The target is an SGNH hydrolase-type esterase domain-containing protein from Pseudomonadota: MQNNTNPTRRRFLHYSMAIAALPLITACSDDPIGIKIAPNSTVIALGDSLTYGYGADKNQAYPAVLAQKTGWQIHNAGINGDTSSGVLTRLDSIIAQKPSLVLLGIGGNDVLQRINPNTTKHNITQIVQTLKAKNIAVVLIAEPHFSASALFGSASDNPIYQEIAKAEQVILFKKSDGGWSDILSDKKLKSDQIHANATGYAKFAENFYQFLQKHKMI

The starting design is a 66-residue minibinder: DEEKRIEFQRQLKFKLLILDFYKDLLAQLIANGSSQEAIQRMADMVEEQKESIIDLKLKYFFGITR

Predicted starting complex, target first:
Amino acid sequence: MQNNTNPTRRRFLHYSMAIAALPLITACSDDPIGIKIAPNSTVIALGDSLTYGYGADKNQAYPAVLAQKTGWQIHNAGINGDTSSGVLTRLDSIIAQKPSLVLLGIGGNDVLQRINPNTTKHNITQIVQTLKAKNIAVVLIAEPHFSASALFGSASDNPIYQEIAKAEQVILFKKSDGGWSDILSDKKLKSDQIHANATGYAKFAENFYQFLQKHKMI
Amino acid sequence: DEEKRIEFQRQLKFKLLILDFYKDLLAQLIANGSSQEAIQRMADMVEEQKESIIDLKLKYFFGITR
Repeated sequence: MQNNTNPTRRRFLHYSMAIAALPLITACSDDPIGIKIAPNSTVIALGDSLTYGYGADKNQAYPAVLAQKTGWQIHNAGINGDTSSGVLTRLDSIIAQKPSLVLLGIGGNDVLQRINPNTTKHNITQIVQTLKAKNIAVVLIAEPHFSASALFGSASDNPIYQEIAKAEQVILFKKSDGGWSDILSDKKLKSDQIHANATGYAKFAENFYQFLQKHKMI
Repeated sequence: DEEKRIEFQRQLKFKLLILDFYKDLLAQLIANGSSQEAIQRMADMVEEQKESIIDLKLKYFFGITR
């Protein structure tokens, strides 16, 4: 009796297993997949004046508004004028708080200080890699490239954020998602040419909340 | 008090950074031969930022809000 003489049964079994695996691999390779962040989790909003909420009260900054929508314990770690190197300097104190998620929005002041874009890209990459090495989830927030033409027209994202997000496989909240370049292109949402007002911070937080839902992180 | 002094110094440093950036953009617009409208718009932003710095100092040192 030949135990291996039924090639149809073997062929069917192998064929079925191969077909079932392919769709999952394809779906996982298209975009970074968010992880769900439980209610009451510690989240840190890490960044600069746009995180701090410059031009509004502290309870009107986007991290405070987002905390109300998500039920997360969001700590506002925004510092007015901070740079990518400044965030690197304090990153250990952020990691020590053991956040489940860091919302990283930095690099705008690097442009204001005329720091080489390659230096800014390197520093943000290091921040992302360090957080990932500690098993801390990261959402990267694109910031505008501030030039004279951008200040007089529609704001556009600095291209380094898309480059970093692709290279590091992190979720990117960008202009087309309702990010800072979208907010800062509307005069009614601004306190000055590079900062939001309270309405702008609330709109950013609402857009970000919807983005986080779309990525299944809420 | 100490907390208010630290916050004033942070805000002042940040406003000075923005002012320097705006002045540099204005210089670039002039050097590039940009339209008089663009140059004037940038000059107005520089002056508005200077006024914002004055307002911060008046509030901190004298309790004056304009």

One end of the target site is fairly polar, built from S49, Y52, Y54, N80, G81 and H195. The other is more hydrophobic, with F146, A148, L151 and F152. Target L112, Q113, R114, Q193 and I194 round out the surface. The binder lays helix 1 along this site, while helix 2 reaches target F152 and Q193. All structures and effects here are computed, not measured, and each outcome comes from comparing predicted interfaces. Each step mutates the reference, the best design so far.

## Step 1: I18→Y and M45→Q

With I18→Y and M45→Q, predicted binding is weaker, and the start remains the reference. Binder I18, on helix 1, rests against target I194, and binder M45, on helix 2, against target Q193. The variant cannot be placed reliably, so its contacts are unknown. Crowding by the tyrosine and the loss of a nonpolar side chain at 45 are both plausible causes.

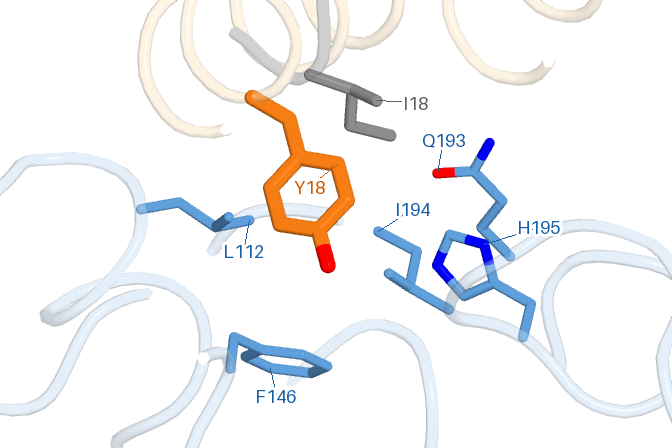
I18→Y near target I194 and H195, with the old side chain gray, the new one orange and target residues blue. In every panel, a dashed line is a polar contact in that particular model; the text counts only contacts that most of the models share.

## Step 2: M45→F

M45→F comes out ahead in the prediction and is carried forward. Where methionine meets only target Q193, phenylalanine also covers L151 and F152, and binder Y22 and M42 join it on L151. Helix 1 gives up some packing, including binder L29 on target F152. The ring probably compensates by gathering a hydrophobic cluster around target L151.

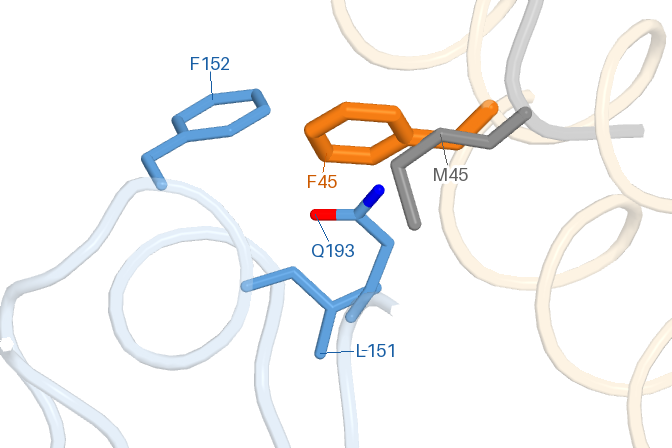
M45→F beside target L151, F152 and Q193.

## Step 3: L25→Y and R41→F

The predicted effect of L25→Y with R41→F is strongly negative, and neither is kept. In the reference, binder L25 just grazes target S147, A148 and L151, while binder R41 lies against target F152 and hydrogen-bonds to its backbone. No dependable complex emerges for the variant. The rings may be hard to accommodate, but neither can be singled out.

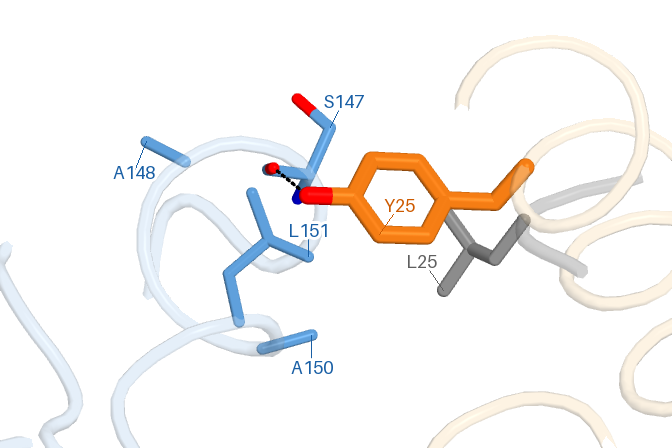
L25→Y beside target S147, A148 and L151.

## Step 4: F14→Y and A38→D

Together, F14→Y and A38→D are computed to be highly favorable, giving a new reference. Binder Y14 keeps the ring's contacts with target S49, Y54, G81 and H195, adds N80, and hydrogen-bonds to S49 and H195. Binder D38 touches target F152 as the alanine did, and binder Y22 gains a hydrogen bond to target Q193. A hydroxyl finding partners in a polar pocket is an attractive explanation, though the aspartate may contribute too.

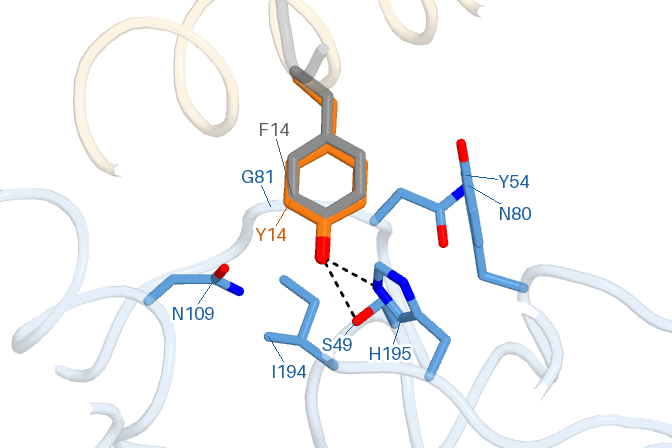
F14→Y among target S49, Y54, N80, G81 and H195.

## Step 5: K15→R

K15→R is predicted to be neutral, so the reference keeps its lysine. Both side chains hydrogen-bond from helix 1 to target Y54. Each is a long, positively charged donor, and the larger head of arginine apparently finds nothing extra to do.

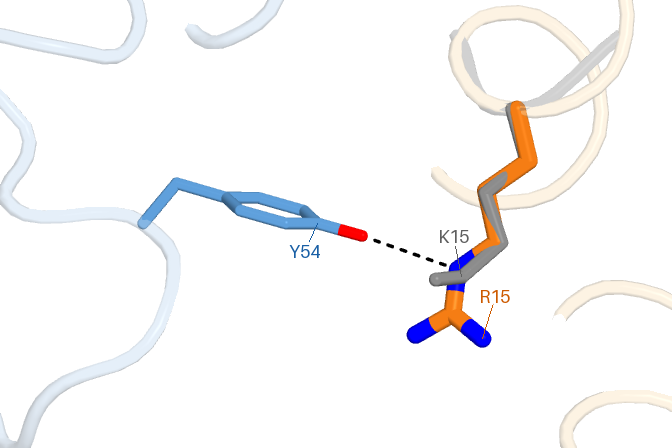
K15→R next to target Y54.

## Step 6: F21→L and M42→L

Combining F21→L and M42→L makes predicted binding much weaker, and the reference stands. Binder F21 spans target L112 and F146, whereas leucine reaches only F146. On helix 2, residue 42 trades target L151 for F152. The pose also shifts: binder E7 and R10 meet target Y54, while binder Y14 loses its contacts with target S49 and N80. The broad ring at 21 may help seat helix 1, although the change at 42 could also move it.

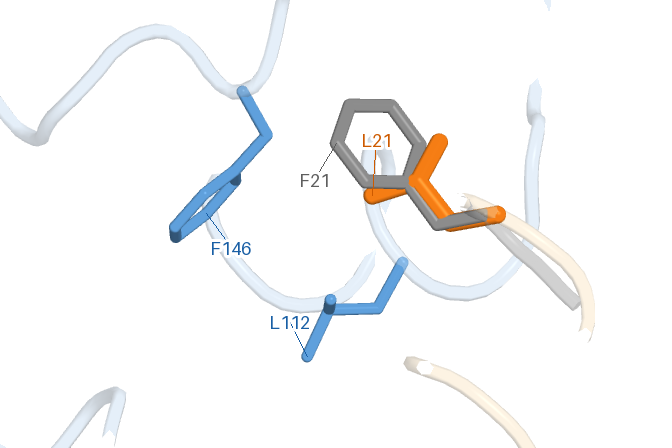
F21→L near target L112 and F146, with the old binder laid onto the new pose.

## Step 7: L29→A and R41→V

The variant with L29→A and R41→V falls far behind in the prediction and is dropped. Binder L29 reaches target A148, but alanine has no stable partner. Valine at 41 still touches target F152, without the backbone hydrogen bond. Although binder L25 picks up target L151, binder M42 loses it and F45 loses target F152. Shortening both side chains seems to loosen the hydrophobic end of the interface.

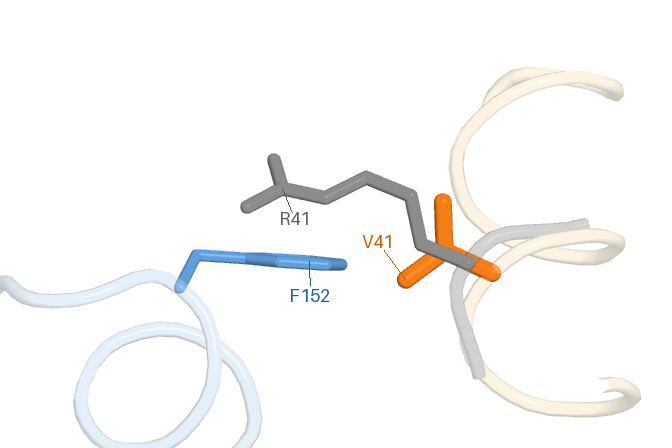
R41→V next to target F152.

## Step 8: R41→W and F45→Y

R41→W plus F45→Y is predicted to be severely deleterious, leaving the reference unchanged. Binder R41 and F45 sit a turn apart on helix 2 and share target F152, with F45 also covering L151 and Q193. The mutant has no trustworthy pose to inspect. A bulky indole might crowd this patch, or the new hydroxyl might be buried without a partner.

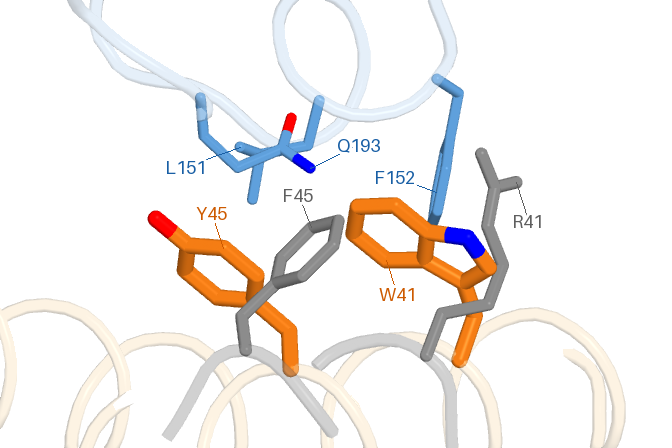
R41→W and F45→Y beside target L151, F152 and Q193.

## Step 9: L25→Q and F45→M

L25→Q with F45→M is computed to be unfavorable and is not retained. Binder Q25 replaces a glancing contact with a hydrogen bond to the backbone of target A148, and M45 touches the same residues as the ring did. However, binder Y22 and E48 both lose their hydrogen bonds to target Q193. Methionine also trails phenylalanine in step 2, so it likely explains some of the loss.

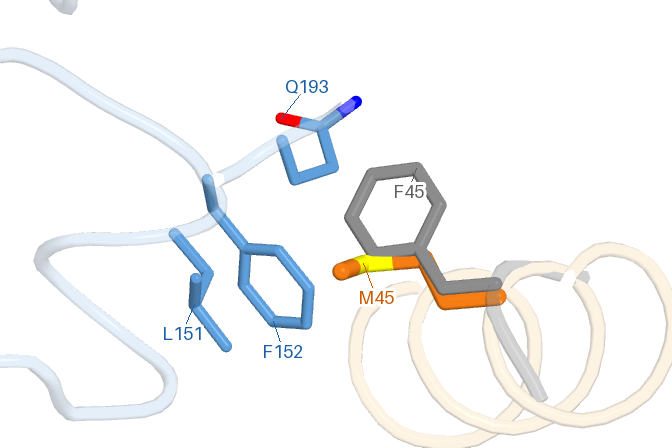
F45→M beside target L151, F152 and Q193.

## Step 10: K15→T and L25→F

For K15→T and L25→F, the predicted effect is large and negative, so both are discarded. Threonine preserves the hydrogen bond to target Y54. Binder F25 presses more fully on target A148 and L151 than leucine does, but binder L29 leaves A148, and Y22 and E48 lose their hydrogen bonds to target Q193. The ring may be making its contacts at its neighbours' expense, though threonine is also a poorer helix former.

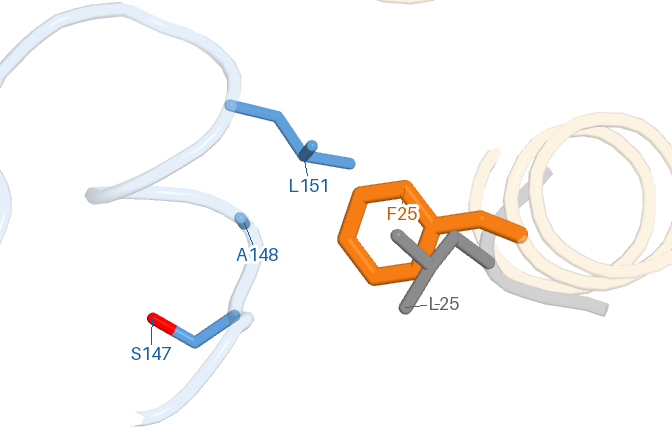
L25→F beside target S147, A148 and L151.

## Step 11: K15→Q

K15→Q comes out about level in the prediction, and lysine stays. Glutamine also hydrogen-bonds to target Y54. Elsewhere, binder F21 gains target V111 and binder Y22 loses its packing against target Q193. Taken with the arginine result, this suggests that position 15 does not need a positive charge.

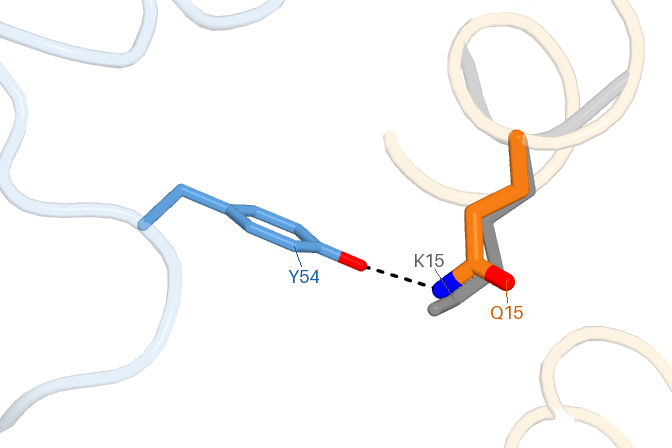
K15→Q next to target Y54.

## Step 12: Y14→S and R41→F

Y14→S with R41→F gives far weaker predicted binding, and the reference holds. Serine only brushes target G81 and N109, giving up the tyrosine's packing and its hydrogen bonds to target S49 and H195. Binder F41 stays on target F152 without the backbone bond, while binder F45 loses that contact. An emptied pocket at 14 is a likely cost, but F41 also features in step 3 and may share the blame.

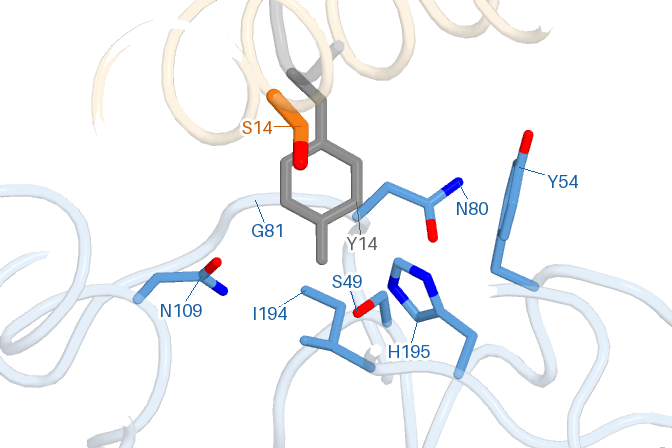
Y14→S among target S49, G81, N109 and H195.

## Step 13: Y14→F and L25→F

Pairing Y14→F with L25→F is computed to be very unfavorable, so neither goes forward. Binder F14 keeps the pocket packing but cannot hydrogen-bond to target S49 or H195. Binder F25 settles onto target S147, A148 and L151, while binder L29 loses A148, and Y22 and F45 lose L151. As in step 10, a ring at 25 appears to displace its neighbours, though its cost cannot be separated from that of the missing hydroxyl.

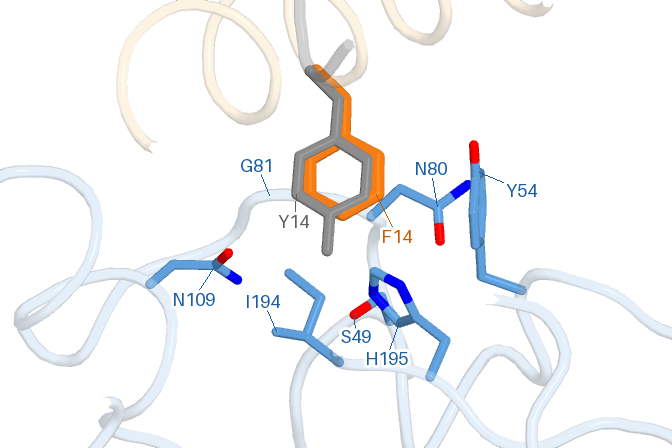
Y14→F among target S49, Y54, N80 and H195.

## Step 14: L17→T and L29→F

L17→T and L29→F come out behind in the prediction and are set aside. Binder T17 touches target L112 and Q113, as leucine does. Binder F29 keeps target A148 and adds F152, but binder R41 loses its bond to the F152 backbone, and Y22 its packing on target Q193. The ring may disturb helix 2, or the smaller, polar threonine may cover its patch less well.

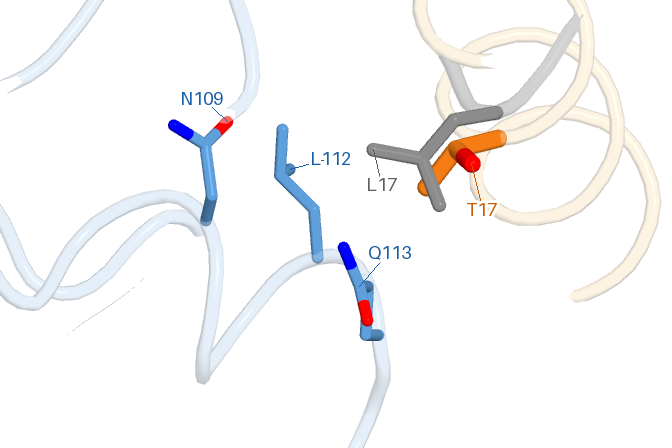
L17→T near target N109, L112 and Q113.

## Step 15: Y14→M and R41→L

With Y14→M and R41→L, predicted binding is much stronger, and this variant becomes the reference. Binder M14 lies against target Y54, N80, G81 and H195, and binder L41 against target F152. The hydrogen bonds of both old side chains are gone, as is binder L29's contact with target A148. In exchange, binder E7 hydrogen-bonds to target Y52 and N80. Flexible methionine may let helix 1 settle differently, and leucine may suit the F152 ring better than a charged residue does. Neither mutation is tested alone.

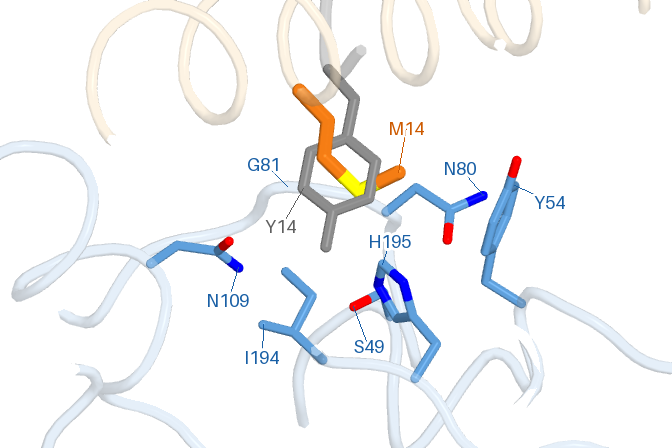
Y14→M among target Y54, N80, G81 and H195.

## Step 16: I18→M

I18→M is predicted to be neutral, and isoleucine is retained. Methionine keeps the contact with target I194 and extends to H195, while binder F21 picks up target V111. The added contacts bring no clear gain, perhaps because ordering a more flexible side chain offsets them.

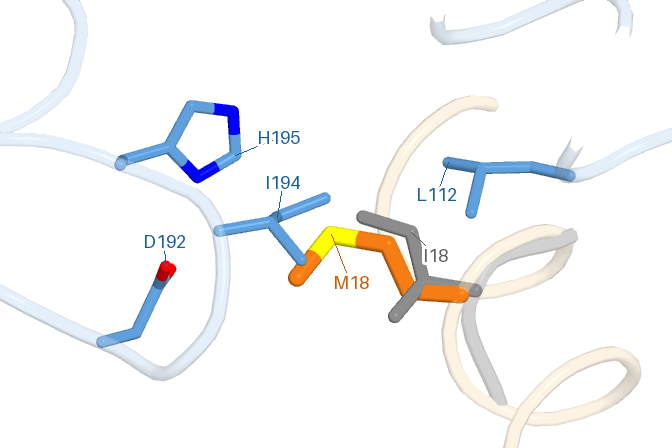
I18→M near target I194 and H195.

## What the target wants

The best design comes from step 15. It carries F14→M, A38→D, R41→L and M45→F relative to the start, with a confidently modelled interface and far stronger predicted binding.

Its sequence is: DEEKRIEFQRQLKMKLLILDFYKDLLAQLIANGSSQEDIQLMADFVEEQKESIIDLKLKYFFGITR

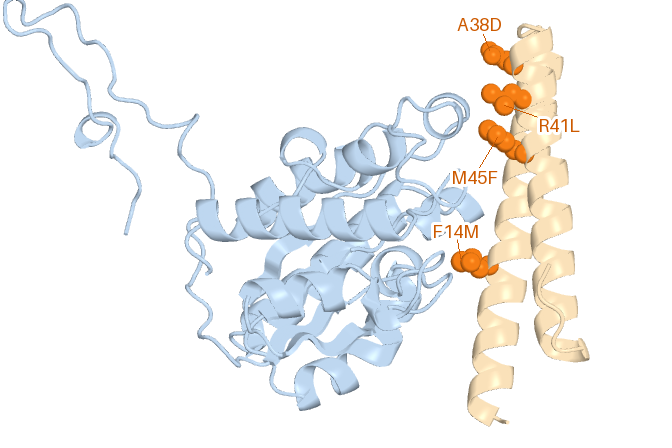
The whole final complex, with the target pale blue, the binder pale orange and side chains that differ from the start as orange spheres.

On helix 1, the predictions favor a side chain at binder position 14 large enough to fill the pocket by target Y54, N80, G81 and H195. Methionine and tyrosine each appear in a large gain, so hydrogen bonding there seems optional. The favored designs also have isoleucine or methionine at 18 against target I194, and phenylalanine at 21 across target L112 and F146. On helix 2, they cover target L151 and F152 with nonpolar side chains. Phenylalanine at 45 is the only gain traced to a single mutation, and M42 and L41 accompany it in the best design.

Polar contacts border this core: binder E7 with target Y52 and N80, binder D20 and D24 in salt bridges with target R114, and binder Y22 and E48 with target Q193. Lysine, arginine and glutamine at 15 serve target Y54 about equally.

The predictions disfavor variants with aromatic rings at 25 or 41, and those that shrink side chains to serine at 14, leucine at 21 or alanine at 29, although all these warnings rest on paired mutations. A new contact should be weighed against what its neighbours lose, especially around target L151, F152 and Q193.